Mutating a nanobody against a BlaI/MecI/CopY family regulator

The target, a BlaI/MecI/CopY family transcriptional regulator from Cruoricaptor ignavus: MEKLTPAEEHLMLLFWELGEFYLKDAMAALPEPKLHQNTVSTYLKILTKKGFLHAEKEGRLMRYTTAKPREIYANELLDHLIKNYFGGDFDLIQMSYSQHQRPLAKTENSAVSNFLEELTSGKKSKTKKKKKSKK

The starting nanobody: QVQLVESGGGLVQAGGSLRLSCAASGFTFIPELMAWYRQAPGKEREWVAAIRVDSGNTKYADSVKGRFTISRDNAKNTVYLQMNSLKPEDTAVYYCYVLGDGNYWGQGTQVTVSA

A model of the two together, with the target as the first chain:
Amino acid sequence: MEKLTPAEEHLMLLFWELGEFYLKDAMAALPEPKLHQNTVSTYLKILTKKGFLHAEKEGRLMRYTTAKPREIYANELLDHLIKNYFGGDFDLIQMSYSQHQRPLAKTENSAVSNFLEELTSGKKSKTKKKKKSKK
Amino acid sequence: QVQLVESGGGLVQAGGSLRLSCAASGFTFIPELMAWYRQAPGKEREWVAAIRVDSGNTKYADSVKGRFTISRDNAKNTVYLQMNSLKPEDTAVYYCYVLGDGNYWGQGTQVTVSA
């Protein structure tokens, strides 16, 4: 499979939200500090060659549309992870995650952090896995 | 029990056409996305085409765009892949895929395109 570098992945996450766009739309959607336009244009060519975008010429402009859906790429990453790091055994991923579970983010220092904590407070996970299943 | 059954594979000469079908049954959920993948001997399985169930929006790999068409029959819960202008490099086992409350795969159907 064609793999995205971290920078390419960051851009594709944005472009999947746009769906269809021109270079100016991509530039407008970038977070600050923005990449230079020439740099973004280069990434658009790379992503098109990798099969994540389709490009169609419209006069002087290039119209981009997303090709490989985000969900399809996500499934391929999951398959790659299972195959290459867990011996093809999905249960080993689940076991590894449960044994090394950590908070995804720390949000202790804002009103947003308090709000999120209220939404999740009172949730108690049992660590007990118990019975064997039957046939 | 969820079942995905592919059909329509076979042997065809280059330039010819085939239509694959995937009959999906046993779902207690509404699928989000249905797709076709393919795997040639000695190669990784690769995505070919996808259709979103809610919108009907379609997407294609560059290698097949303009030649293949994915479609869905809402009444029969069946997804199709119309393959036109077939090339020897399209030779592969084709798999139906459904994304829903999990990942679901068919058993595959062989497509062989002779030069």

Residues are numbered sequentially along each chain, without an antibody numbering scheme. All structures and binding effects described here came from computation rather than measurement.

The site centered on a helical stretch of the target bearing E71, I72 and N75. Nanobody residues L33 (CDR1), Y37 (framework) and Y97 (CDR3) gathered around I72, with Y97 also reaching N75. Target E71 formed a salt bridge with R52 (CDR2), touched L99 (CDR3) and lay near the like charge of E32 (CDR1). Framework W47 covered I72 and the target's A67–P69 loop, which K59 (CDR2) also touched. At the margins, nanobody K59 and E44 hydrogen-bonded to the backbone of target T66 and M1, respectively, and nanobody K65 rested against target H54.

Each trial was compared with the baseline, the best design up to that point. All mutations were in the nanobody.

Trial 1. E32D and L33Y changed neighboring CDR1 residues, one near the negative charge of target E71 and the other against I72. The pair was predicted to impair binding and was dropped. The variant could not be placed reliably, so its contacts were unknown. Aspartate kept the negative charge while tyrosine added bulk, but their effects could not be separated.

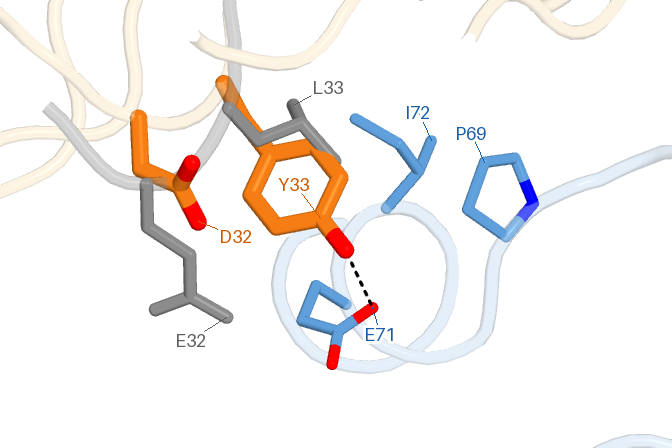
E32D and L33Y near target P69, E71 and I72, with old side chains in gray, new ones in orange and target residues in blue. In every panel, a dashed line is a polar contact in that particular model; only those that persist from model to model count as bonds in the text.

Trial 2. E32H and L33V replaced the same acid near target E71 and leucine on I72. The result was a predicted loss, leaving the baseline unchanged. No dependable binding geometry emerged. Histidine should have eased the charge repulsion, but the shorter valine may have reached I72 less well.

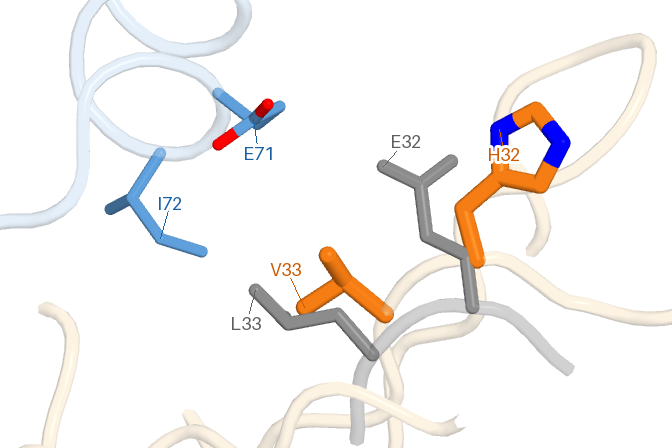
E32H and L33V near target E71 and I72.

Trial 3. L99E put an acid in place of the CDR3 leucine that touched target E71. This variant was predicted to bind worse and was set aside. Its position on the target was uncertain, although a carboxylate beside E71 would plausibly have exchanged a packing contact for repulsion.

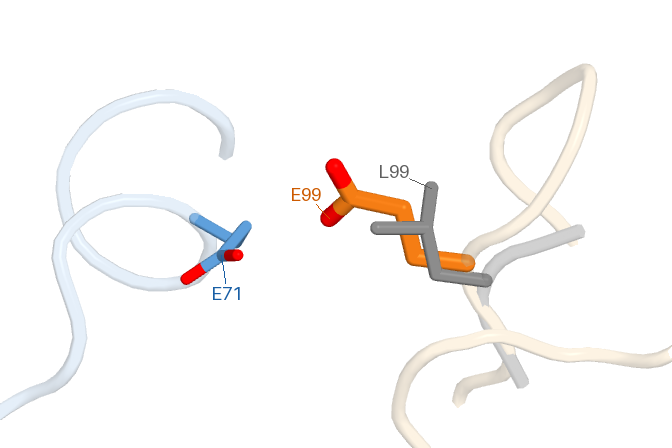
L99E beside target E71.

Trial 4. L33G removed a side chain that touched target I72, and R52Y replaced the CDR2 arginine paired with E71. The combination was inferior by the score, so the starting design remained the baseline. The modelled complex was too uncertain to interpret. Glycine offers no side chain for packing and tyrosine cannot form a salt bridge, so either could have contributed.

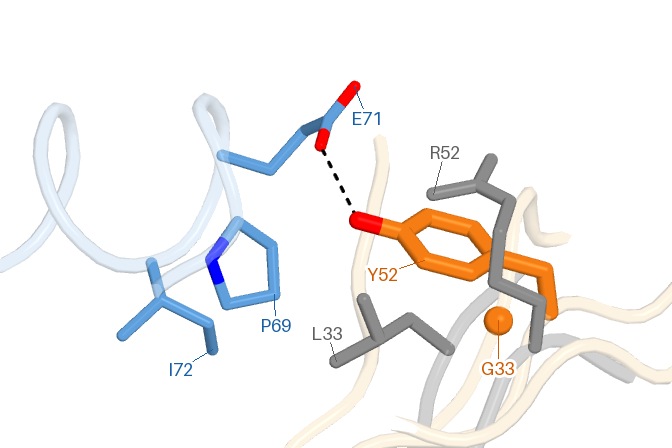
L33G and R52Y with target P69, E71 and I72.

Trial 5. Y97R and G102V both altered CDR3, where Y97 lay against target I72 and N75 and G102 had no consistent contact. Together they were predicted to be advantageous and became the baseline. R97 formed a salt bridge with target D79, while V102 made no lasting contact. Nearby, nanobody A50 met I72, L99 shifted from E71 to N75, and E32 was no longer close to E71. A long, positive side chain seemed well suited to this acidic helix, although the trial did not separate the two mutations.

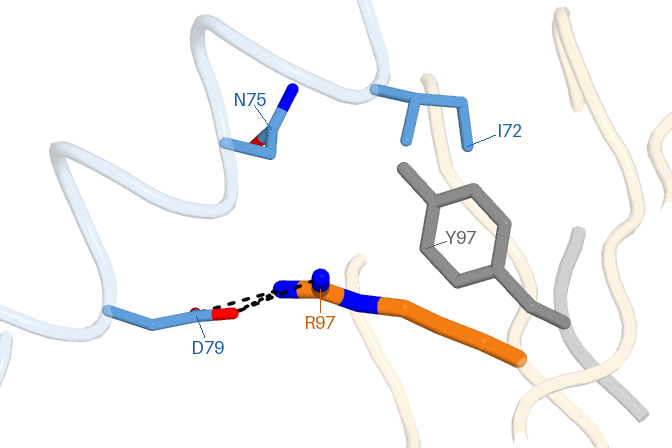
Y97R with target I72, N75 and D79.

Trial 6. L33F and L99P replaced two leucines that touched target I72, the latter also contacting N75. A large predicted loss followed, and neither was kept. There was no trustworthy model of the new contacts. Proline may have distorted CDR3 by restricting its backbone, or phenylalanine may have fitted poorly beside I72.

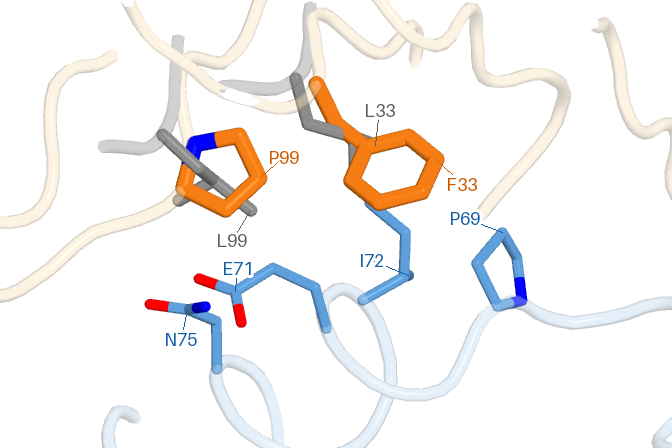
L33F and L99P with target P69, E71, I72 and N75.

Trial 7. R97Y restored tyrosine in place of the arginine paired with target D79, leaving V102 as it was. The reversion was predicted to be highly damaging, and R97 stayed. Y97 returned to I72 and N75 as the nanobody shifted. Nanobody E32 again approached target E71, while the A50 contact with I72 and the L99 contact with N75 disappeared. This single change pointed to arginine as the main source of the gain in trial 5, probably because its salt bridge helped set the nanobody's orientation.

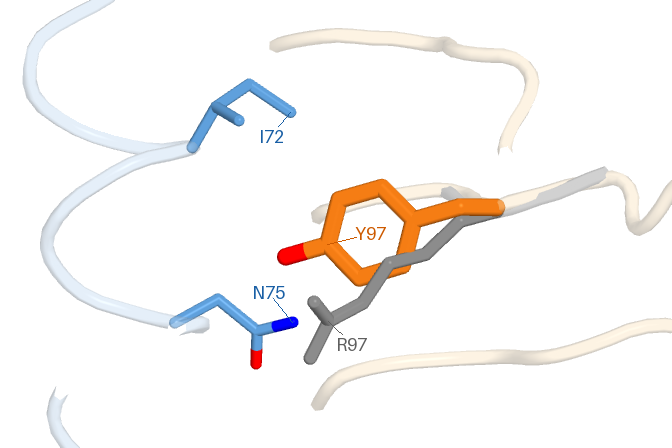
R97Y with target I72 and N75, the earlier nanobody overlaid on the new pose.

Trial 8. L33V shortened the leucine on target I72, and R97Y again replaced the partner of D79. The design was predicted to bind much worse and was discarded. Its placement was unresolved. Since R97Y alone had already caused a large predicted loss, little could be learned about valine.

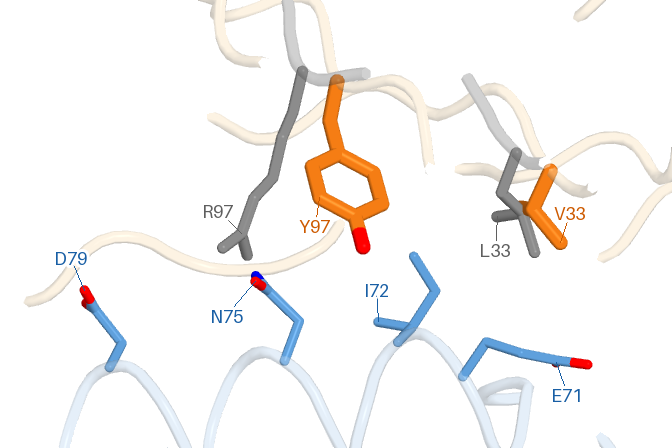
L33V and R97Y with target E71, I72, N75 and D79.

Trial 9. L33I exchanged the leucine against target I72 for its isomer. By the score, the variant was far inferior, and the baseline stood. No reliable arrangement was found to explain so large an effect. Isoleucine, like valine, branches next to the backbone, and that shape may have fitted poorly here despite similar hydrophobicity.

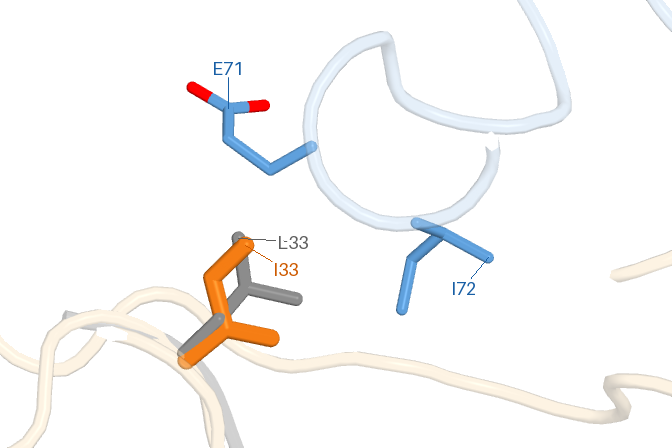
L33I with target E71 and I72, the variant overlaid on the earlier design's pose.

Trial 10. L33Y, this time alone, replaced the same leucine on target I72. It was predicted to improve binding and was carried forward. Y33 lay against target E71 and hydrogen-bonded to it, while nanobody R52 lost its salt bridge to E71 and Y37 lost contact with I72. Tyrosine probably suited E71 because its ring could cover the side chain's carbons while its hydroxyl offered a hydrogen bond. The contrast with trial 1 suggested that context mattered, since that design carried D32 and lacked R97 and V102.

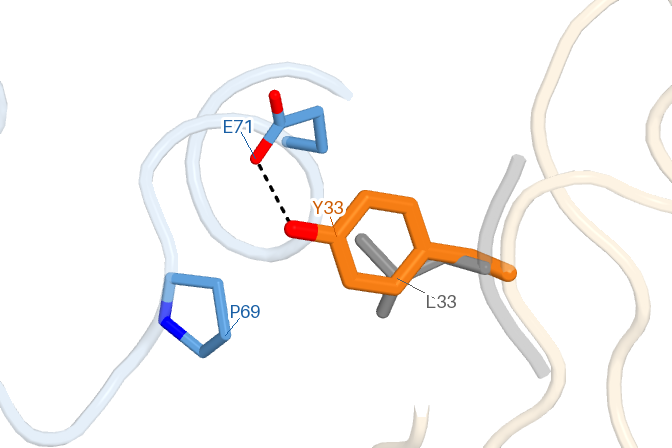
L33Y with target P69 and E71, the earlier nanobody overlaid on the new pose.

Trial 11. I30V trimmed a CDR1 residue with no regular target contact, and Y33L removed the tyrosine bonded to target E71. These mutations were predicted to impair binding, so I30 and Y33 were retained. L33 returned to I72, and the Y37–I72 contact and R52–E71 salt bridge reappeared, while L99 left I72. The result agreed with a preference for tyrosine at position 33, though V30 may have played a part.

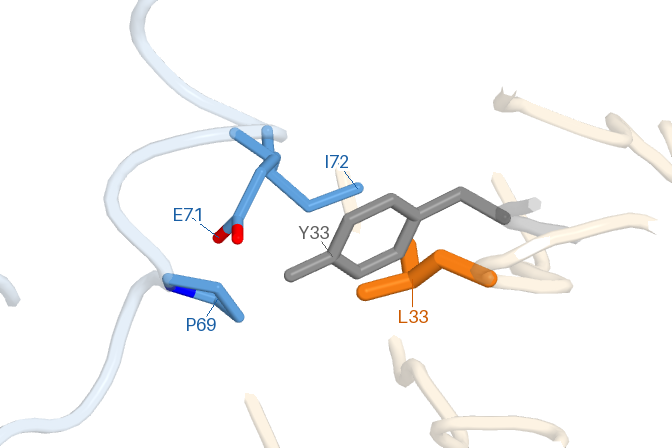
Y33L with target P69, E71 and I72.

Trial 12. E32T in CDR1 and S55D in CDR2 changed residues that had no stable target contact in the baseline. The pair gave a predicted gain and became the new baseline. Neither new side chain engaged the target, so contacts did not explain the result. Removing an acid from the vicinity of target E71 or altering loop shape might have helped, but neither mutation was tested alone.

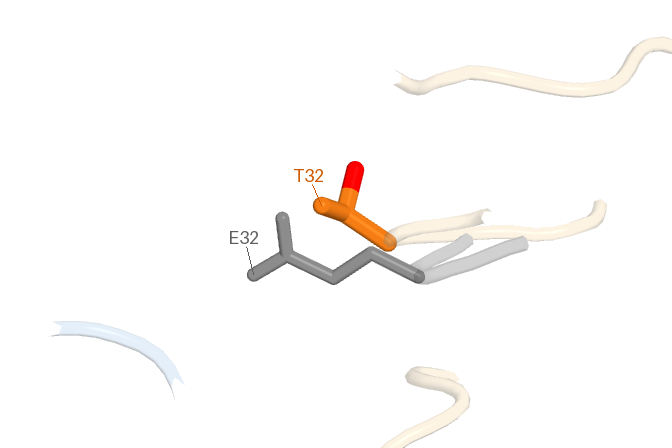
E32T, with the earlier nanobody overlaid on the new pose and no target residue close enough to be drawn.

Trial 13. R52Y replaced the CDR2 arginine, which by then had no persistent partner on the target. The mutation was predicted to be strongly damaging and was not adopted. Y52 also lacked a steady contact, leaving the cause unclear. Arginine may have supported the loop or supplied a useful positive charge near the acidic site.

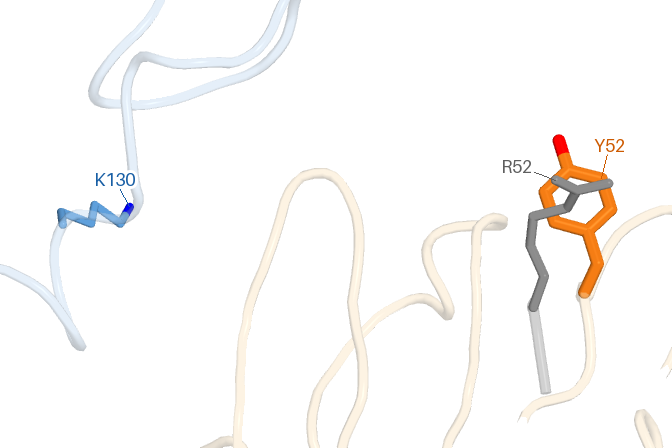
R52Y with target K130.

Trial 14. R97K and L99F changed the CDR3 residues that paired with target D79 and touched I72 and N75, respectively. Binding was predicted to be much worse, and the baseline held. K97 kept the salt bridge and F99 kept the leucine's partners, although nanobody K59 no longer packed against target T66. Those contacts hardly accounted for the size of the loss. Lysine's shorter reach and simpler hydrogen bonding, or phenylalanine's bulk, may have given a poorer fit.

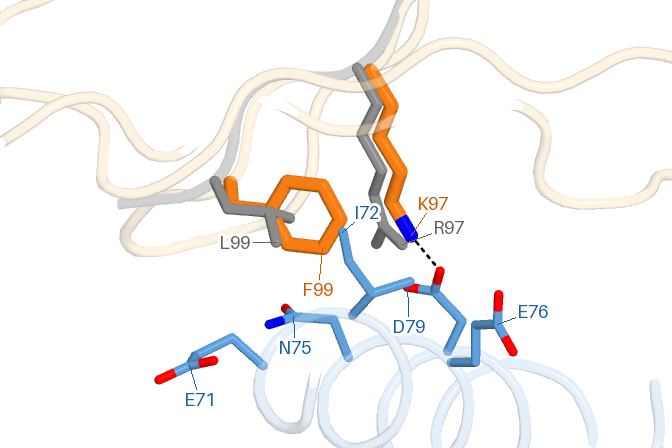
R97K and L99F with target E71, I72, N75, E76 and D79.

Trial 15. A50M enlarged the CDR2 alanine against target I72, and R97K replaced the arginine paired with D79. The outcome was a large predicted loss, and both were dropped. The variant had no well-defined position on the target. Methionine may have crowded I72, but lysine was shared with trial 14 and could have contributed to both losses.

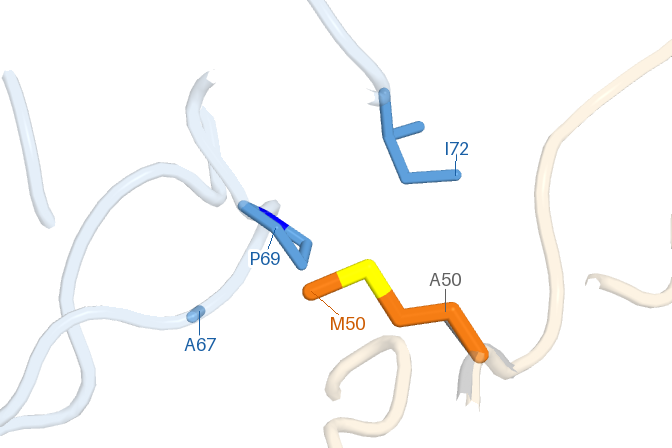
A50M with target A67, P69 and I72, the variant overlaid on the earlier design's pose.

The best design overall came from trial 12 and carried E32T, L33Y, S55D, Y97R and G102V. It was predicted to bind far better than the starting nanobody, with moderate confidence in its modelled interface.

The final sequence: QVQLVESGGGLVQAGGSLRLSCAASGFTFIPTYMAWYRQAPGKEREWVAAIRVDDGNTKYADSVKGRFTISRDNAKNTVYLQMNSLKPEDTAVYYCRVLGDVNYWGQGTQVTVSA

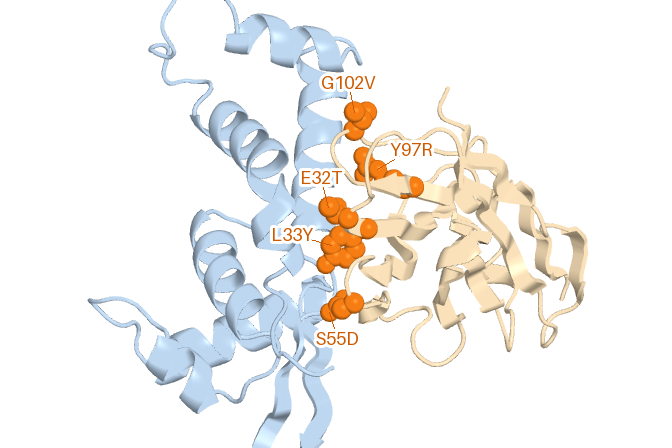
The whole final complex, with the target in pale blue, the nanobody in pale orange and side chains that differ from the start as orange spheres.

For this target, the predictions favored a hydrophobic center bordered by partners for the helix's acidic residues. The clearest preferences were arginine at nanobody position 97, paired with target D79, and tyrosine at position 33, hydrogen-bonded to E71 and touching P69. Target I72 was enclosed by the nanobody's aromatic W47, small A50 and aliphatic L99. Around these, nanobody Y37 hydrogen-bonded to target E76, N103 to N75, K59 to the T66 backbone, E44 to the M1 backbone, and D62 and the Y60 backbone to H54. Of these supporting residues, none was tested by mutation.

The predictions also favored keeping R52, even without a direct contact, and the T32/D55 pair. Single mutations argued against tyrosine at 52 or 97, isoleucine at 33 and glutamate at 99. Lysine at 97, methionine at 50, proline or phenylalanine at 99, and glycine, valine or phenylalanine at 33 appeared only in disfavored combinations, making the case for avoiding each less certain.